Mutations in a minibinder against a bacterial DUF234 domain-containing protein

Target, a DUF234 domain-containing protein or one domain of it: MPPLGRTEDLARQWCFEHASRDTLGGVASTVRPTELPCREHRRGHELDVVVTETTSFAADRITAIGEAKSTEAPVDVPELERLEHLRGLLPAGKVGALPKLILFARSGFSAALVRLAGRRPDVELVHLGRLYGGD

Starting binder, 76 residues: NELTEHVKALIMAVLKTKGQGKSFKRIRFIVKKYIREEAKGSKYAKEYKELKKKVKKAKSIKQLYNILKNFLKKIQ

The two are predicted to dock like this:
Amino acid sequence: MPPLGRTEDLARQWCFEHASRDTLGGVASTVRPTELPCREHRRGHELDVVVTETTSFAADRITAIGEAKSTEAPVDVPELERLEHLRGLLPAGKVGALPKLILFARSGFSAALVRLAGRRPDVELVHLGRLYGGD
Amino acid sequence: NELTEHVKALIMAVLKTKGQGKSFKRIRFIVKKYIREEAKGSKYAKEYKELKKKVKKAKSIKQLYNILKNFLKKIQ
């Protein structure tokens, strides 16, 4: 059986084609990867998912960022902490409201992360394995 | 009113996304998503449903723009 597409490609496709405004913090016009400079680490950080909304009267705004994990191990709190760090690196001129943080996993999420996300309206967990997997 | 403002915003979104080089099908899909999201809980849900039907039939950016412009004239 042929493998499914890359996890990050599935995540970006899902954002553009299926995700709600509530999940993304806006209506996705562009969903792309990017690299963010980080002066503290003297290197760029790769970011799998950057959701941008085209607005009527202002520059396009980043409404959500995300990371896609293909591992068998459940995605856990440290992955959220990394994504929070990357949100802090976004250019201030390109964000309006606080961008959503989205973790995409093929296999699942730890119980600790699920509980944390349940208390955080700015955090979304998307189980790609359930959405695109299964025969 | 709320409906008029949203239709004006849709027209601007078409123009901006065209200027960014997006394809017609992508622009139409973005417009349909905006209509769906704005219709949620709106007292203008019937008008949004009518507009969505017209947008789904557009076959070019020019037709899409004209549909939105004509709809705006009708509701003003």

The site included the target's helical residues F16, E17 and R21, a stretch from V27 to S29, and a loop from T54 to D60. Binder helix 1 lay against that loop, while helix 2 covered the rest and reached the loop through Y34. All structures and outcomes described here were computed, and none was measured in an experiment.

Step 1. The variant with F to V at position 29 and I to M at position 30 looked, in prediction, like a far worse binder than the starting design. In helix 2, F29 had rested on target F16 and E17, and I30 on target F16 and S29. The variant could not be placed reliably on the target. A disrupted hydrophobic fit around target F16 was plausible, but neither mutation could be blamed individually. The starting design remained the current lead.

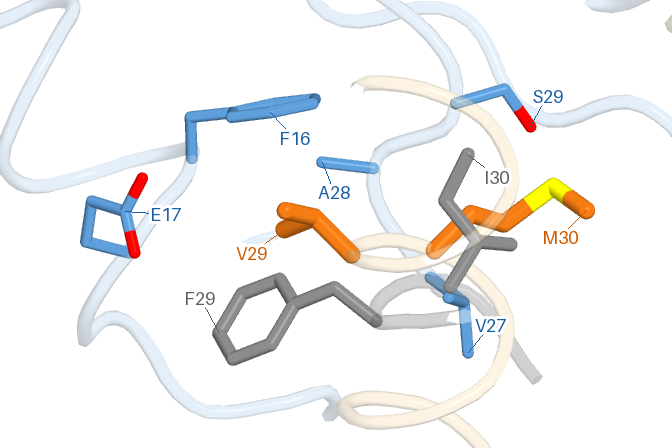
F to V at position 29 and I to M at position 30, with old side chains gray, new ones orange, and target residues including F16, E17 and S29 blue. Only one of the repeated predictions is pictured each time, with dashes for its possible hydrogen bonds; some don't hold up in repeat predictions, and the text doesn't count them.

Step 2. Versus the current lead, E to D at position 37 was predicted to bind far worse. E37, in helix 2, had packed against target R21 and formed backbone-mediated hydrogen bonds with it. Aspartate keeps the charge but is one carbon shorter, so reach may have mattered, although no dependable bound structure emerged to check this. E37 was retained.

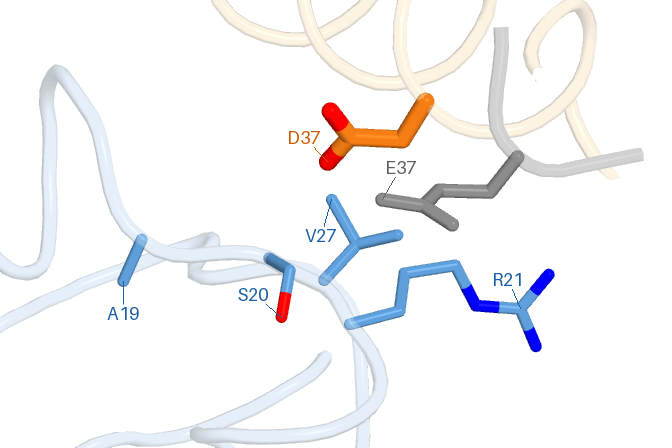
E to D at position 37, near target A19, S20, R21 and V27.

Step 3. With A to L at position 13, the modelled association with the target improved greatly. A13, in helix 1, had made no lasting contact, whereas leucine packed on target T54 and T55. The larger hydrophobic side chain probably filled space against the loop, outweighing the loss of packing between binder M12 and target S56. This variant became the current lead.

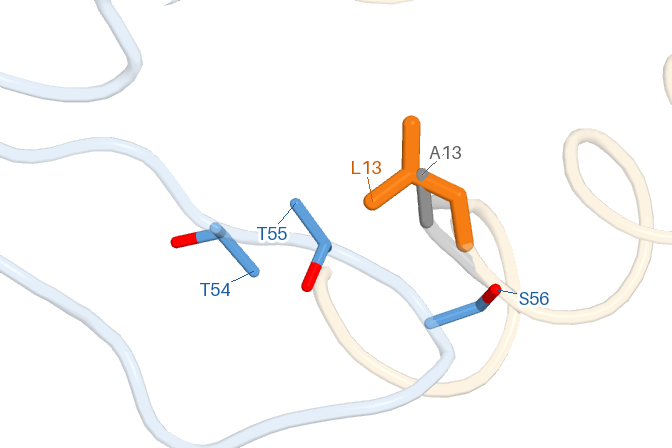
A to L at position 13, near target T54, T55 and S56.

Step 4. As a variant of the current lead, K to A at position 46 was a weaker predicted binder. Neither residue at this helix 3 position held any consistent contact with the target, so the interface did not explain the decline. The mutation was dropped.

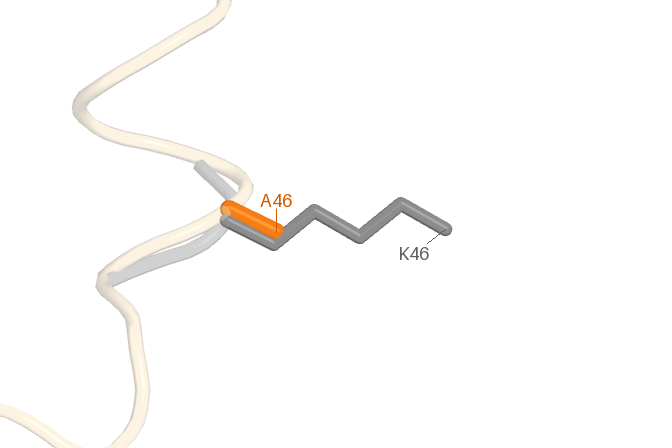
K to A at position 46, with no target residue close enough to show.

Step 5. The binder was changed from Y to F at position 34, and the computed outcome for binding was essentially no change. The ring still packed on target V27 and E53, but removing the hydroxyl ended hydrogen bonds to target E53 and the T54 backbone. Those bonds apparently gave little net benefit. The current lead kept Y34.

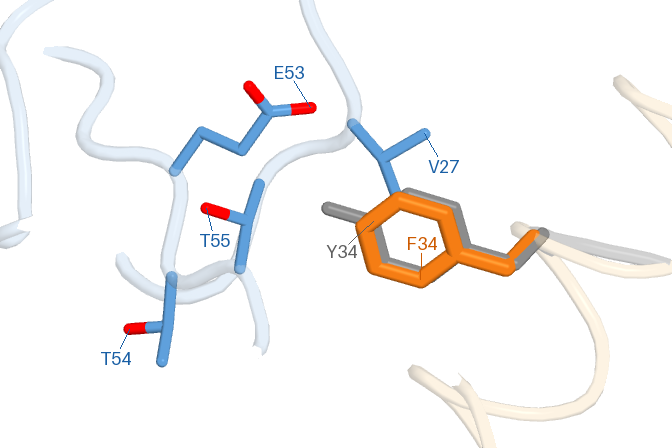
Y to F at position 34, near target V27, E53, T54 and T55.

Step 6. R to K at position 36 gave a far worse predicted binder. R36, in helix 2, had only grazed target E17, A19 and S20, and lysine made no persistent contact. The charge was conserved, and such faint contacts did not account for so large a loss. R36 stayed.

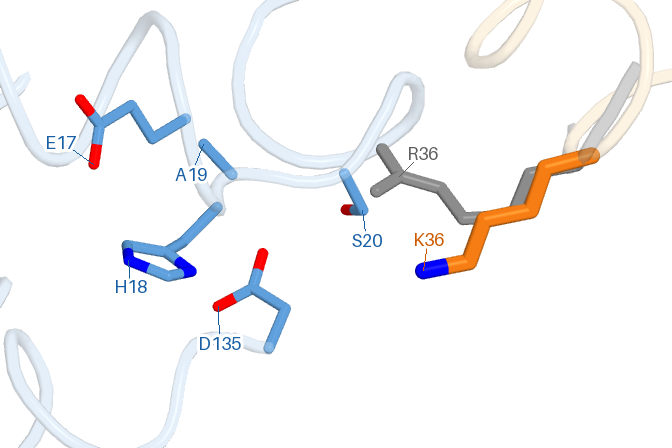
R to K at position 36, with target residues including E17, A19 and S20.

Step 7. The variant with M to P at position 12 looked like a better binder than the current lead in the model. Methionine had by then only brushed target S56, while proline packed on both S56 and F57. Binder I30 also regained packing on target F16. Proline often strains a helix, but here its compact ring seemed to suit the meeting of helix 1 with the target loop. The mutation was carried forward.

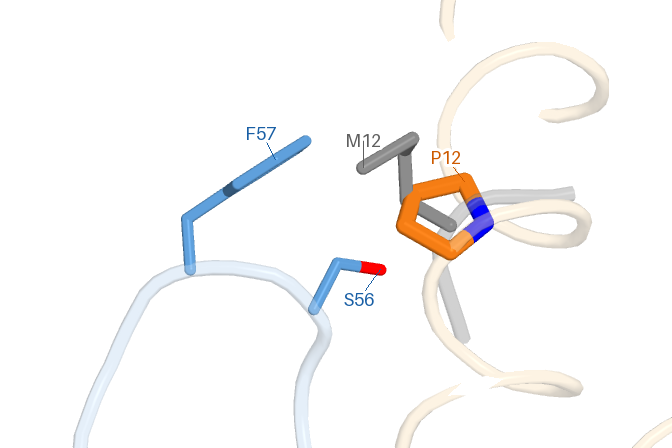
M to P at position 12, near target S56 and F57.

Step 8. Versus the current lead, T to L at position 17 with Y to F at position 34 was predicted to bind better. L17 packed on target T54, as threonine had. F34 gave up the tyrosine's hydrogen bonds, kept its packing on target V27 and E53, and added T55. Step 5 suggested that the more hydrophobic L17 contributed, but F34 had not packed on T55 in that earlier background, so the credit remained uncertain. Both mutations were kept.

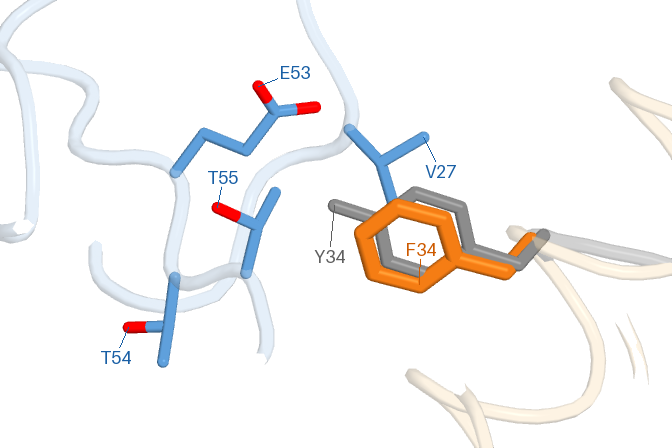
Y to F at position 34, beside target V27, E53, T54 and T55.

Step 9. With K to M at position 22, the predicted association seemed to hold. Both side chains at this binder loop position lay against target S29, suggesting that the contact did not need a positive charge. The current lead was unchanged.

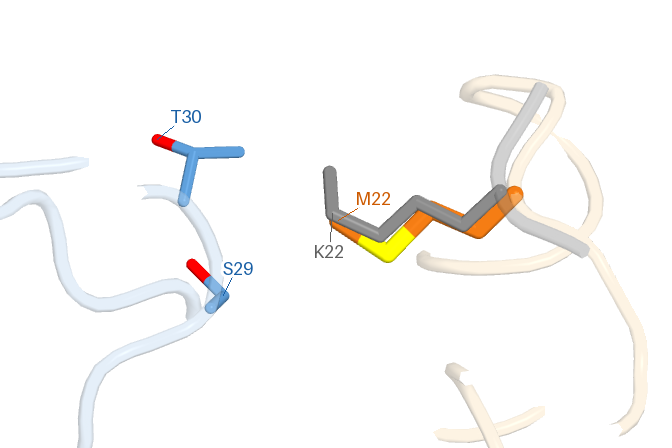
K to M at position 22, near target S29 and T30.

Step 10. As a variant of the current lead, F to Y at position 29 was computed to be a weaker binder. Tyrosine kept the packing on target F16 and E17 and added a hydrogen bond to the E17 backbone, but binder P12 lost its packing on target F57. The new bond may not have repaid the cost of drawing a hydroxyl out of water or shifting the binder. F29 was retained.

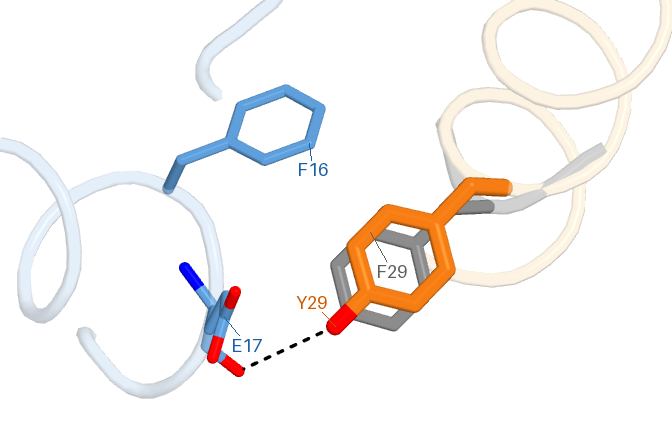
F to Y at position 29, near target F16 and E17.

Step 11. The mutation was I to V at position 30, and the predicted outcome was no appreciable change in binding. Valine, also branched and hydrophobic, still reached target F16 and S29, which was apparently enough. Contacts of binder A9, P12 and K22 with target S56, F57 and S29, respectively, disappeared without evident cost. I30 stayed.

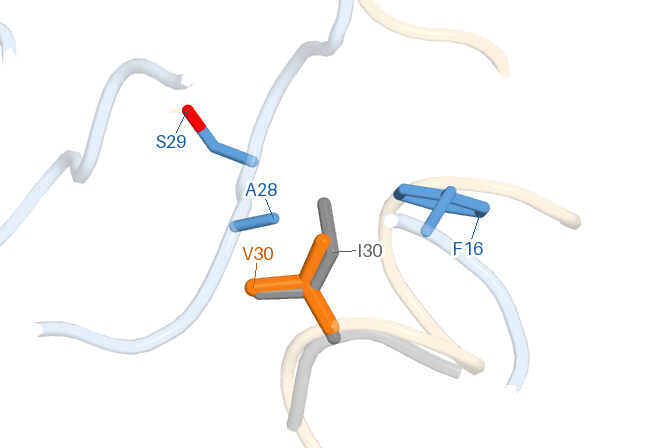
I to V at position 30, near target F16, A28 and S29.

Step 12. A to S at position 9 brought no real change in modelled binding. This helix 1 residue hydrogen-bonded to target S56 through its own backbone in both cases, which probably explained why either small side chain served. A9 was kept.

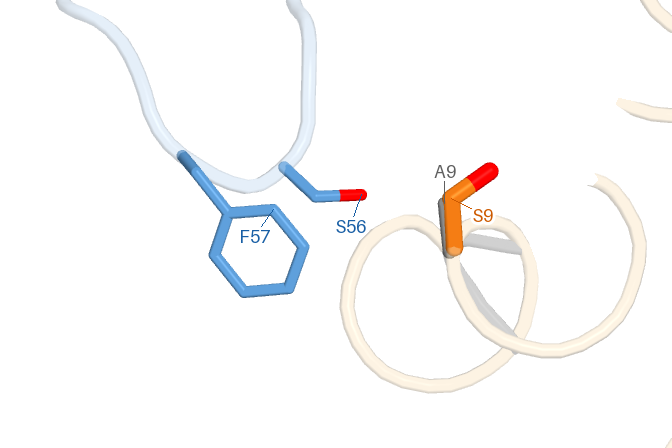
A to S at position 9, near target S56 and F57.

Step 13. The variant with R to E at position 26 and R to K at position 28 looked like neither a better nor a worse predicted binder than the current lead. In helix 2, R26 had packed on target F16 and hydrogen-bonded to the target S29 backbone. Glutamate did neither, and position 28 had no stable contact before or after. Binder P12 also lost its packing on target F57. These contacts appeared dispensable, unless the two mutations offset each other. Neither was adopted.

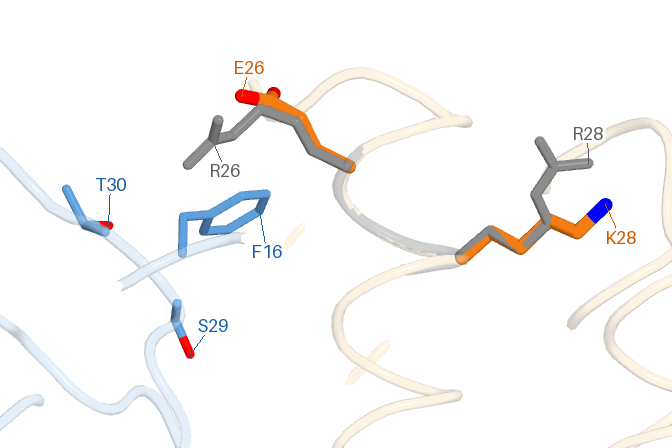
R to E at position 26 and R to K at position 28, with target F16, S29 and T30.

Step 14. Versus the current lead, L to M at position 17 with K to R at position 33 was expected to bind worse. Methionine only skimmed target T54, where leucine had packed. Arginine kept the lysine's hydrogen bond to the target F16 backbone, but traded the backbone bond at A28 for one at A19 and lost packing on V27. Binder F34 also lost contact with target T55. Looser packing from either mutation could have been responsible, and both were discarded.

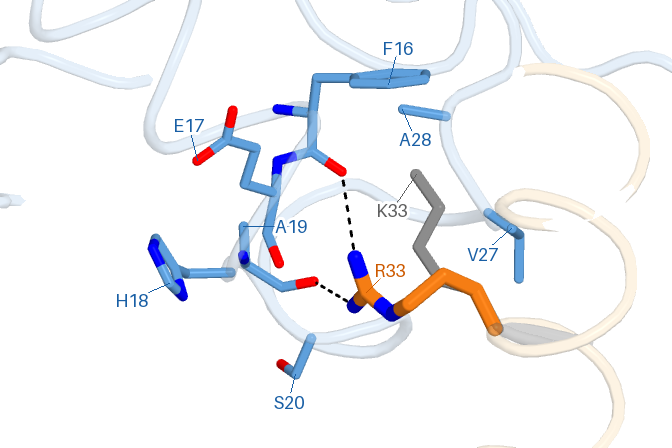
K to R at position 33, with target residues including F16, A19, V27 and A28.

Step 15. With P to N at position 12, the computed association seemed to hold. Asparagine made only glancing contact with target S56 and did not pack on F57. The gain in step 7 may therefore have owed more to removing methionine than to proline's packing. P12 remained.

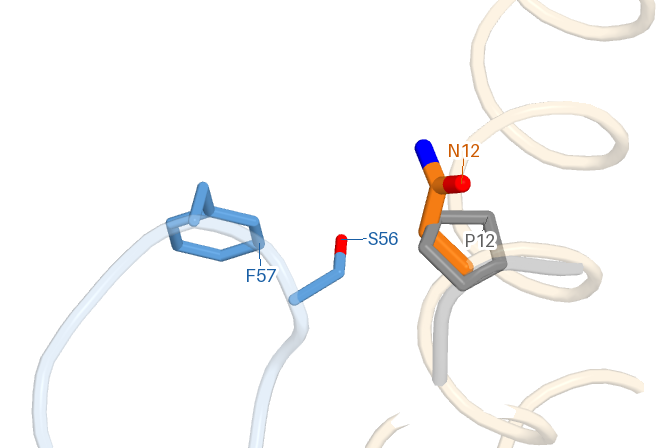
P to N at position 12, near target S56 and F57.

Step 16. As a variant of the current lead, K to N at position 16 with F to L at position 34 was a weaker binder in the prediction. The shorter, neutral N16 kept its contacts with target T54 and T55, but lost the salt bridge to D60 and the hydrogen bond to the A58 backbone. L34 still packed on target V27, but no longer on E53 or T55. A new hydrogen bond from binder Q20 to target T54 apparently did not compensate. The two mutations' effects could not be separated, and neither was kept.

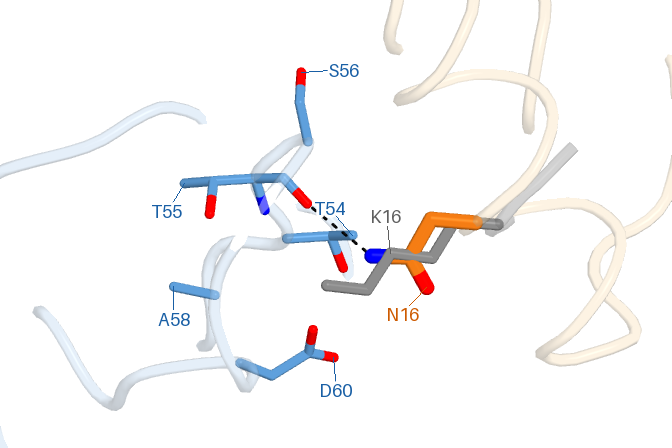
K to N at position 16, with target residues including T54, T55, A58 and D60.

The best design overall came from step 8 and was predicted to bind far better than the start, with a confidently modelled interface. It carried M to P at position 12, A to L at position 13, T to L at position 17 and Y to F at position 34.

Final binder: NELTEHVKALIPLVLKLKGQGKSFKRIRFIVKKFIREEAKGSKYAKEYKELKKKVKKAKSIKQLYNILKNFLKKIQ

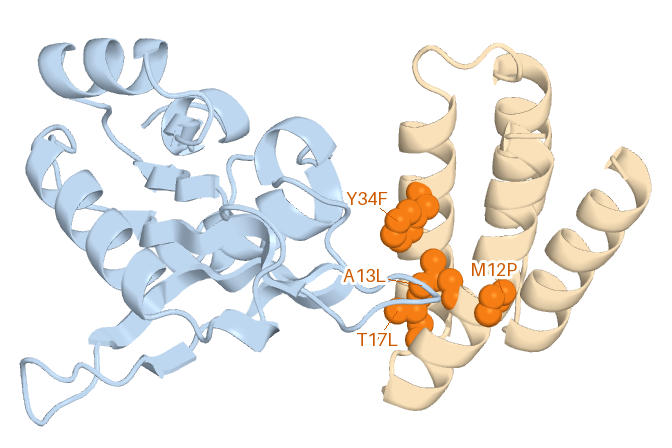
The final complex, with the target pale blue, the binder pale orange and side chains that differ from the start as orange spheres.

On binder helix 1, the predictions favored hydrophobic packing against target T54 and T55, most clearly from leucine at position 13 and probably from leucine at 17. They preferred proline or asparagine to methionine at 12. A long, positive side chain at 16 reached target D60, although its value was not tested alone.

On helix 2, they favored phenylalanine at 29 and a branched hydrophobic residue at 30 over target F16, along with arginine at 36 and glutamate at 37, the latter beside target R21. Paired mutations gave more tentative support to lysine at 33 and an aromatic ring at 34. Binder positions 9, 22, 26 and 28 tolerated the replacements tried. The changes to avoid were shortening E37, replacing R36 with lysine, adding a hydroxyl to F29, combining V29 with M30, and trimming K46 to alanine. Conserving charge or adding a hydrogen bond was not enough to preserve predicted binding.